Student: The target is an acyl carrier protein from Bacteroidales: MTREDIIAKVNSLLAEEFEIEESEFAPDANLKDTLQLDSINLVDLIALVQFNYKVTIPVEDLKKIQTFDNLYDYIFEHQAA
The starting antibody Fv, numbered sequentially along each chain, is: VH: QVQLVQSGAEVKKPGSSVKVSCKASGGSLFNEMVSWVRQAPGQGLEWMGWIFPLLDSTNYAQKFQGRVIITADESSNTAYMELNSLKSEDTAVYYCAKLPFIYDEYGGIVGVTGLMIWGQGTMVTVSS VL: DIVLTQTPLSLPVSLGDQASISCRSSQSYVDRRGESHLHWYLQKPGQSPKLLIYKVSNRASGVPDRFSGSGSGTDFTLKISRVEAEDLGVYFCSQLLEGDRTTFGAGTKLELK

Backbone model:
Amino acid sequence: MTREDIIAKVNSLLAEEFEIEESEFAPDANLKDTLQLDSINLVDLIALVQFNYKVTIPVEDLKKIQTFDNLYDYIFEHQAA
Amino acid sequence: QVQLVQSGAEVKKPGSSVKVSCKASGGSLFNEMVSWVRQAPGQGLEWMGWIFPLLDSTNYAQKFQGRVIITADESSNTAYMELNSLKSEDTAVYYCAKLPFIYDEYGGIVGVTGLMIWGQGTMVTVSS
Amino acid sequence: DIVLTQTPLSLPVSLGDQASISCRSSQSYVDRRGESHLHWYLQKPGQSPKLLIYKVSNRASGVPDRFSGSGSGTDFTLKISRVEAEDLGVYFCSQLLEGDRTTFGAGTKLELK
């Protein structure tokens, strides 16, 4: 998938899953604050990404994923080759 | 096989503060949530708050808001709980506890558990 | 906040008895997957609490199969099929809520008659 395709799909999935308007998903916005993450819904975020994009997100990599741009880059770089 | 070792017992006067440490060994403290729970003598368990370093966030029980500060230091792999303006009713054993994630074989997070790993507890006695 | 009410507060038993402990929450809370984050802990005398059951019915590692959890909505139960001496102590239910807020029941003391 192209980076543009990833952005469009991820934002749609997250808006539906977390019941938040896509207009709040600025590229430099913080994921934690925008999605109001806790330990329970962090699992939901990870499961949704791993299932839809066939990627694995080891816990050590979560520090790299702070903004929406970081998430898009991570998916683009780690999607199945 | 993460282990949590807490600092020793303390005797404090009313109006003072206490800071309890919780050092992890056998794994990183920073990958998962660390919670603080206290138990007054002969009483039940009372949640105080947590720190979640991956999300750069803390949350405190409303009863302790404004009196408790929970921090963590990655370089020493240690969490801290500081309780200010101590009162006699703050006499309790203070526990740190860790909530591990459930991982698949590739290291991906697939779920959460409960507070599986507990420190040995730290007795804090507040007396005049 | 959600209040967890445990019954009974004291449960006298003989070794080998079946035991049952109730935990009732003041409100139902489930995550987006429909799961309740309702947990059970055992605190033996002079020890830290130990996780027995997480998310209603999942036994933690090393917990014998004589322990089982069940329930849904607001009503949850811990059962011990045959009480052993090592099972004596205080049992707490606990619920993890939004923002990882946590609440505990008051405890049930499992003790010999």
């Amino acid at each position: 998938m192209t980076r543009e395709d990833i952005i469009a799909k991820v934002n749609s999935l997250l808006a539906e899953e977390f019941e938040i308007e896509e207009s709040e998903f600025a590229p430099d916005a913080n994921l934690k604050d925008t999605l109001q993450l806790d330990s329970i819904n962090l699992v939901d975020l990870i499961a949704l990404v791993q299932f839809n994009y066939k990627v694995t997100i080891p816990v050590e990599d979560l520090k790299k994923i702070q903004t929406f741009d970081n998430l898009y880059d991570y998916i683009f770089e780690h999607q199945a080759a | 096989q993460v282990q949590l070792v807490q600092s020793g017992a303390e005797v404090k006067k009313p109006g003072s503060s206490v800071k309890v440490s919780c050092k992890a060994s056998g794994g990183s403290l920073f990958n998962e949530m660390v919670s603080w729970v206290r138990q007054a003598p002969g009483q039940g368990l009372e949640w105080m708050g947590w720190i979640f370093p991956l999300l750069d966030s803390t949350n405190y029980a409303q009863k302790f808001q404004g009196r408790v500060i929970i921090t963590a230091d990655e370089s020493s792999n240690t969490a801290y709980m500081e309780l200010n303006s101590l009162k006699s009713e703050d006499t309790a054993v203070y526990y740190c506890a860790k909530l591990p994630f459930i991982y698949d074989e590739y290291g991906g997070i697939v779920g959460v558990t409960g507070l599986m790993i507990w420190g040995q507890g730290t007795m804090v006695t507040v007396s005049s | 906040d959600i209040v967890l009410t445990q019954t009974p507060l004291s449960l006298p038993v003989s070794l080998g008895d079946q035991a049952s402990i109730s935990c009732r929450s003041s409100q139902s809370y489930v995550d987006r997957r429909g799961e309740s984050h309702l947990h059970w802990y055992l605190q033996k005398p002079g020890q830290s609490p130990k996780l027995l059951i997480y998310k209603v019915s999942n036994r933690a590692s090393g917990v014998p199969d004589r322990f089982s959890g069940s329930g849904s909505g607001t009503d949850f139960t811990l059962k011990i099929s045959r009480v052993e001496a090592e099972d004596l102590g205080v049992y707490f239910c606990s619920q993890l809520l939004e923002g990882d807020r946590t609440t505990f029941g008051a405890g049930t003391k499992l003790e010999l008659k």

Tutor: Every structure and binding outcome here comes from prediction, not measurement.

Student: Light Arg33, in CDR-L1, forms a salt bridge with target Asp44. How would Arg33Lys fare?

Tutor: Likely on par with the start, which remains our reference. Lysine only grazes target Val43 and Asp44, so the bridge seems dispensable, at least while the positive charge stays.

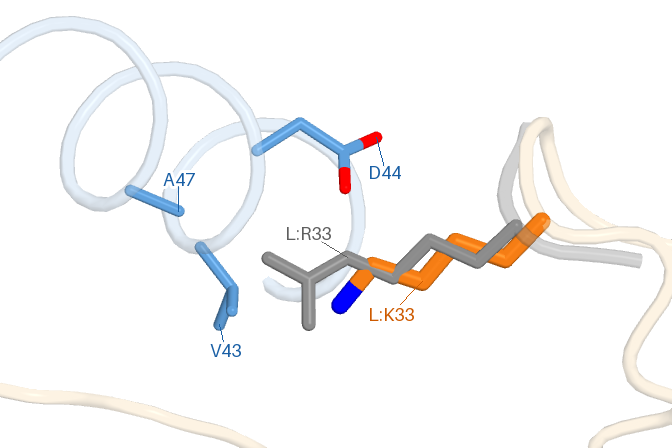
Light Arg33Lys beside target Val43, Asp44 and Ala47, with the old side chain gray, the new orange and the target blue. Each close-up shows one of several predicted models, with close polar atoms joined by dashes; the text counts only contacts that most of the models share.

Student: Heavy Met33 has no steady contact, and heavy Gly107, in CDR-H3, skims target Ile57, Pro58 and Val59. Do Met33Gln and Gly107Asn help or hurt?

Tutor: They are predicted to help, and become the reference. Gln33 brushes target Ser39, while Asn107 hydrogen-bonds to target Gln50. The added polar contact may contribute, but neither replacement is tested alone.

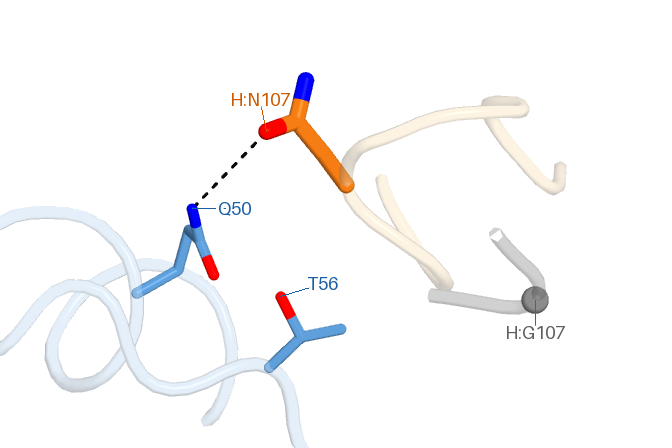
Heavy Gly107Asn with target Gln50 and Thr56, the old binder overlaid on the new pose.

Student: Heavy Leu55 rests against target Lys32 and Leu37. Light Arg32 hydrogen-bonds to target Glu17's backbone, and light Asp100 to target Ser39. How do Leu55Ile, Arg32Tyr and Asp100Tyr change binding?

Tutor: They sharply erode predicted binding. The pose shifts: Ile55 meets target Leu42 and Leu62, Tyr32 meets Ala47 and Leu48, and Tyr100 meets Asn41, Val43 and Asp44. The new contacts apparently cannot make up for the old anchors.

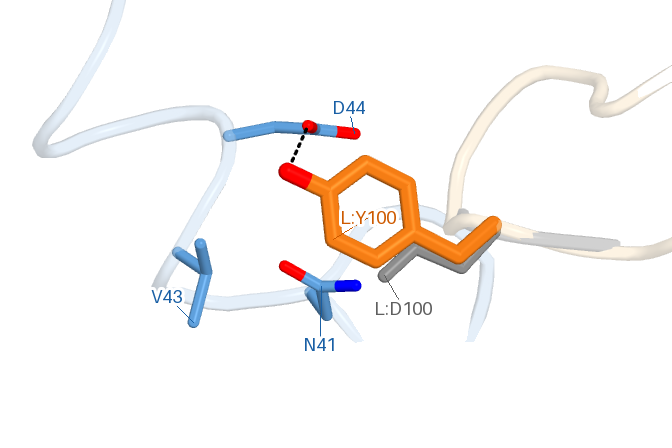
Light Asp100Tyr with target Asn41, Val43 and Asp44, the old binder overlaid on the new pose.

Student: Light Tyr29 has no lasting contact. Is Tyr29Trp favourable or unfavourable?

Tutor: It looks neutral in the model, so the reference stands. The larger ring reaches target Ile40, but heavy Asn107 loses its bond to target Gln50, perhaps offsetting the gain.

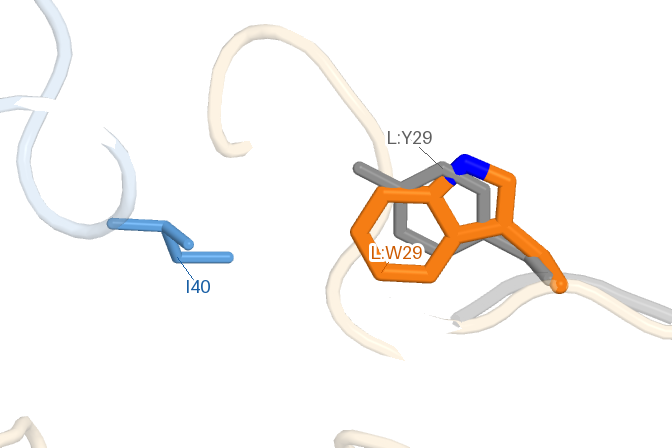
Light Tyr29Trp beside target Ile40.

Student: Heavy Leu99, in CDR-H3, just reaches target Ser39. Does Leu99Phe leave binding intact?

Tutor: No, it is predicted to impair it. Phenylalanine sits more fully against Ser39, so the contacts don't explain the loss. Perhaps the loop fits best around leucine's shape.

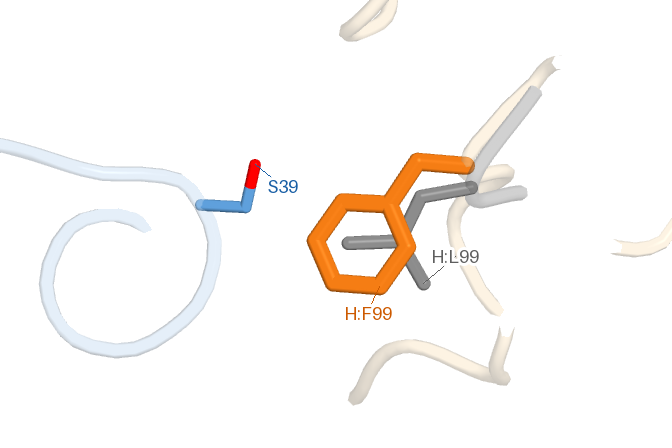
Heavy Leu99Phe beside target Ser39.

Student: Heavy Ser57 grazes target Leu37, light Arg33 engages target Val43 and Asp44, and light Gly99 makes a backbone hydrogen bond to target Asp38. Would Ser57Met, Arg33Tyr and Gly99Asp together outcompete the reference?

Tutor: No, the variant is expected to lose. Met57 lies against target Lys32 and Leu37, while heavy Leu55 loses Leu37. Tyr33 gives up the salt bridge, and Asp99 keeps the backbone bond but puts like charges together. Any of these could contribute.

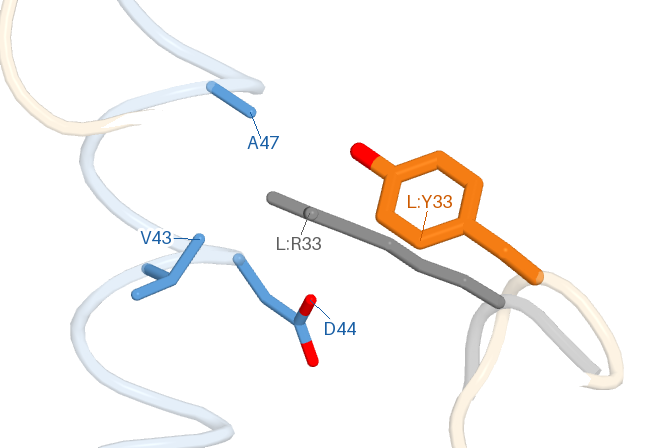
Light Arg33Tyr near target Val43, Asp44 and Ala47.

Student: Heavy Asn31 contacts target Val59, heavy Leu55 contacts target Lys32 and Leu37, and light Leu97 skims target Ile40. How would Asn31Asp, Leu55Lys and Leu97Pro fare?

Tutor: Likely far worse than the reference. Asp31 and Pro97 keep similar contacts, but Lys55 leaves Leu37 and only brushes target Asn30, Lys32 and Gln66. Trading hydrophobic packing for a positive charge near Lys32 is a plausible cause.

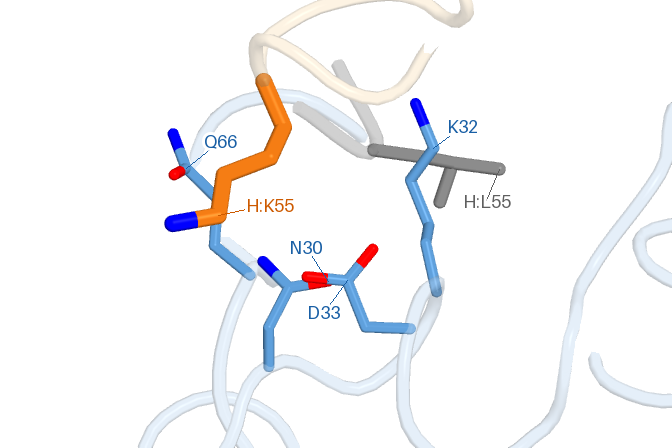
Heavy Leu55Lys with target Asn30, Lys32, Asp33 and Gln66, the old binder overlaid on the new pose.

Student: Heavy Leu54, in CDR-H2, lies against target Val59, Leu62 and Lys63. Heavy Leu99 grazes target Ser39, which light Asp100 hydrogen-bonds. Do Leu54Ile, Leu99Tyr and Asp100Tyr help or hurt?

Tutor: They hurt badly in the prediction. Ile54 swaps Leu62 for target Glu60, Tyr99 makes no steady contact, and Tyr100 covers target Asp38 through Ile40 without the hydrogen bonds. Added bulk seems a poor substitute for those bonds, though the blame cannot be divided.

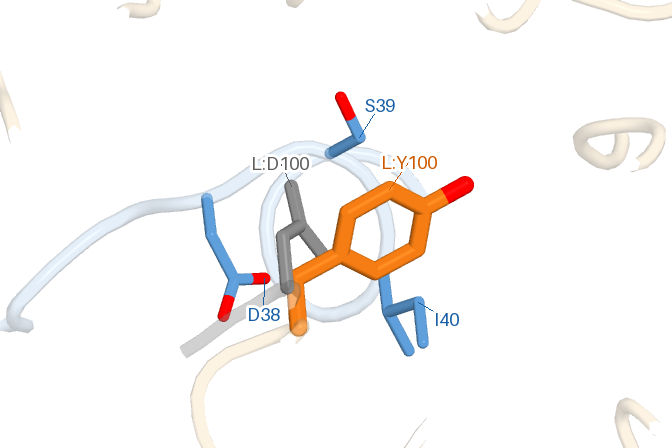
Light Asp100Tyr beside target Asp38, Ser39 and Ile40.

Student: With those same heavy leucines, on the target's Leu62 patch and near its Ser39, what do Leu54Lys and Leu99Val do?

Tutor: They severely weaken predicted binding. No reliable arrangement emerges, so new contacts are unknown. Lysine plausibly suits neither the hydrophobic patch nor neighbouring target Lys63, but Val99 may also matter.

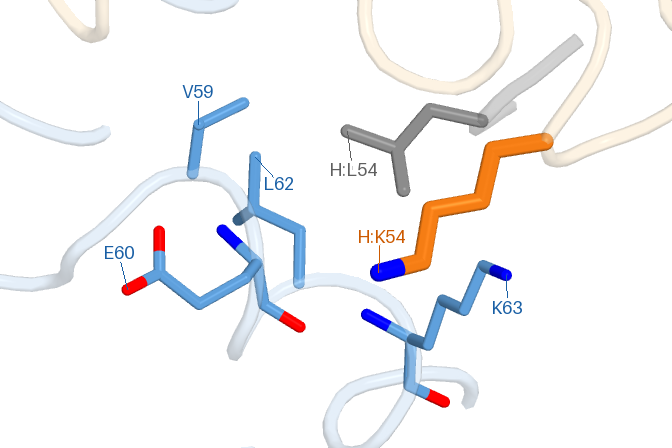
Heavy Leu54Lys, overlaid on the earlier pose, with target Val59, Glu60, Leu62 and Lys63.

Student: Heavy Gly111, in CDR-H3, lightly touches target Val43. Is Gly111Phe favourable?

Tutor: Strongly unfavourable, by prediction, and the model cannot place the binder with confidence. There may be no room for a ring, or the loop may need glycine's backbone freedom.

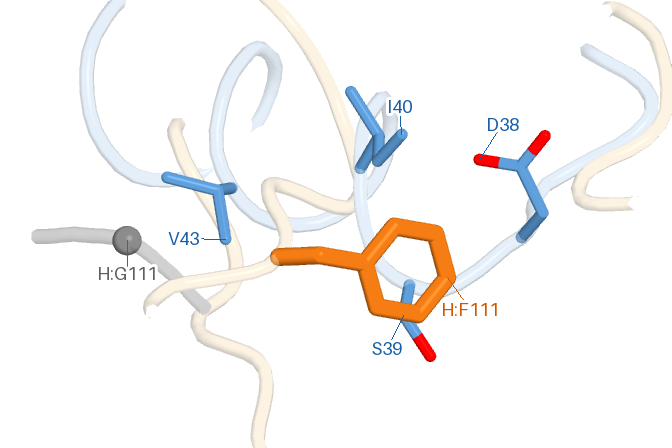
Heavy Gly111Phe, overlaid on the earlier pose, with target Asp38, Ser39, Ile40 and Val43.

Student: In CDR-L3, light Gly99 and Asp100 hydrogen-bond to target Asp38 and Ser39 respectively. Do Gly99Tyr and Asp100Leu leave binding intact?

Tutor: No, predicted binding falls steeply, and the docking becomes uncertain. Leucine's side chain cannot accept hydrogen bonds, which may remove an anchor, and tyrosine may crowd the loop.

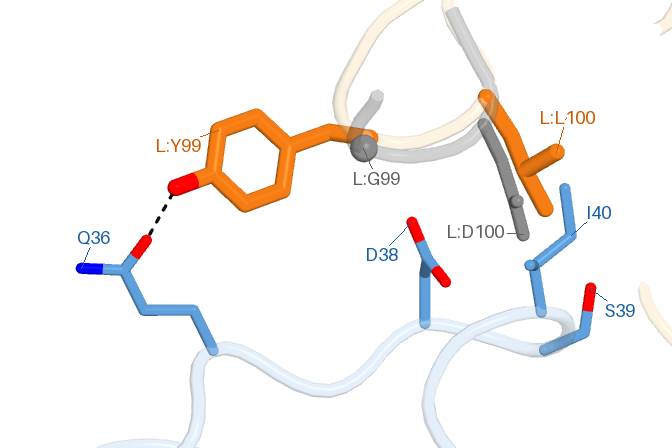
Light Gly99Tyr and Asp100Leu with target Gln36, Asp38, Ser39 and Ile40.

Student: Heavy Gly108 skims target Thr56. Would Gly108Ala outcompete the reference?

Tutor: Yes, the model suggests so, and it becomes the reference. Alanine lightly contacts target Thr56 through Val59. Heavy Tyr106 settles against Thr56, and heavy Asn107 trades its Gln50 bond for a backbone-to-backbone bond with Val59. The methyl group may steady CDR-H3 along this stretch.

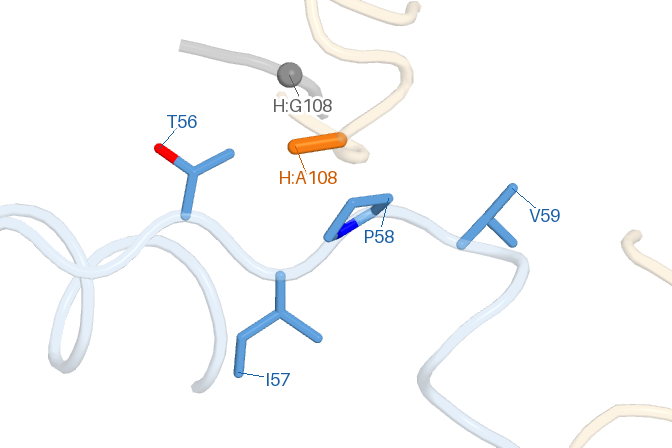
Heavy Gly108Ala beside target Thr56, Ile57, Pro58 and Val59.

Student: Light Tyr29 and Arg101 lack steady contacts, while light Gly99 bonds to target Asp38 through its backbone. How would Tyr29Trp, Gly99Asp and Arg101Ile fare?

Tutor: Likely better, and all are carried forward. Trp29 meets target Ile40, Asp99 keeps the backbone bond despite the like charge, and Ile101 has no steady contact. Light Arg32 also gains target Asp44. The cause is unclear: Trp29 looked neutral alone, and Asp99 appeared earlier in a losing combination.

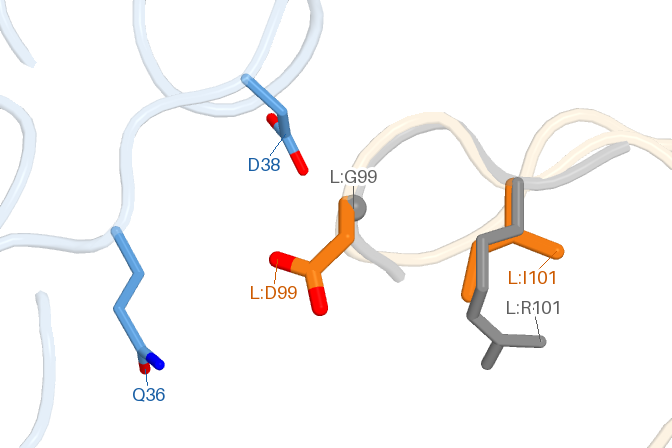
Light Gly99Asp and Arg101Ile with target Gln36 and Asp38.

Student: Heavy Tyr106 leans on target Thr56. Does Tyr106Phe help or hurt?

Tutor: Neither, by prediction, so tyrosine stays. Phenylalanine keeps the contact, suggesting the hydroxyl adds little.

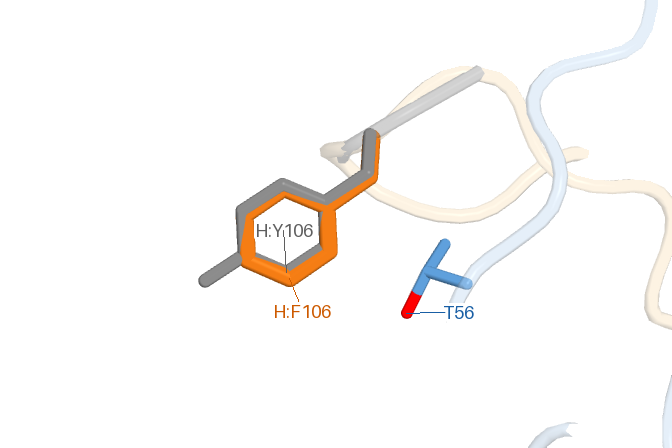
Heavy Tyr106Phe beside target Thr56.

Student: Heavy Asn31 contacts target Val59, heavy Leu55 covers target Lys32, Leu37 and Asp38, and heavy Asn107 hydrogen-bonds to target Val59 and Glu60. How do Asn31Trp, Leu55Gly and Asn107Ile change binding?

Tutor: They greatly erode predicted binding. Trp31 spreads over target Val59, Glu60 and Lys63, but Gly55 gives up leucine's packing, and Ile107 keeps only the backbone bond. Those losses probably outweigh the added surface.

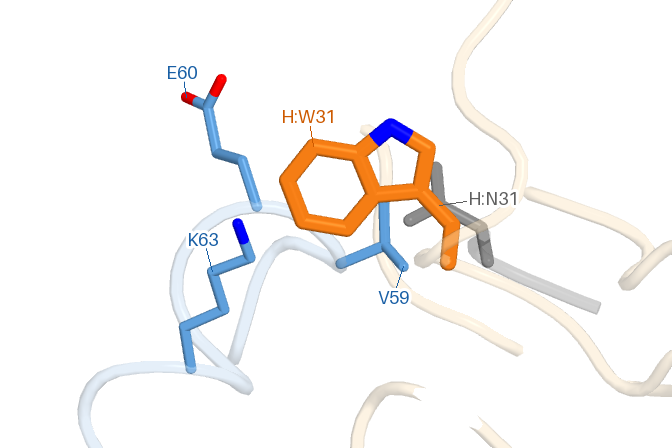
Heavy Asn31Trp beside target Val59, Glu60 and Lys63.

Student: Which design comes out best?

Tutor: The one with heavy Met33Gln, Gly107Asn and Gly108Ala, plus light Tyr29Trp, Gly99Asp and Arg101Ile. It is predicted to bind far better than the start, with a confidently modelled interface: VH: QVQLVQSGAEVKKPGSSVKVSCKASGGSLFNEQVSWVRQAPGQGLEWMGWIFPLLDSTNYAQKFQGRVIITADESSNTAYMELNSLKSEDTAVYYCAKLPFIYDEYNAIVGVTGLMIWGQGTMVTVSS VL: DIVLTQTPLSLPVSLGDQASISCRSSQSWVDRRGESHLHWYLQKPGQSPKLLIYKVSNRASGVPDRFSGSGSGTDFTLKISRVEAEDLGVYFCSQLLEDDITTFGAGTKLELK

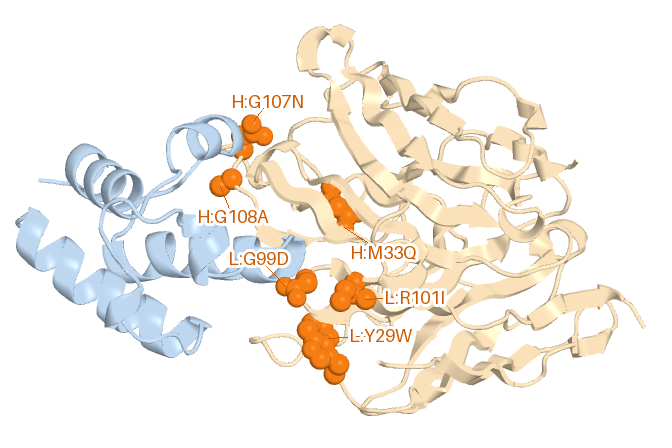
The final complex, target pale blue and binder pale orange, with side chains that differ from the start as orange spheres.

Student: What does this target want from a binder?

Tutor: The predictions favour hydrogen-bonding partners at target Asp38 and Ser39, supplied by light 99's backbone and light Asp100, despite the like charges. Target Ile40 is surrounded by light Trp29, Asp31, His37 and Leu96, while light Arg32 and Arg33 complement acidic target Glu17 and Asp44.

They also favour leucines at heavy 54 and 55, against target Leu62 and Leu37. Along target Thr56 to Glu60, they favour an aromatic ring at heavy 106, asparagine at 107 and a small alanine at 108, with heavy Tyr103 and Ile109 against Val59.

They argue against phenylalanine at heavy 99 or 111. Replacing heavy Leu54, heavy Leu55 or light Asp100 always accompanies a large predicted loss, although each is only changed in combination, so those warnings are less certain.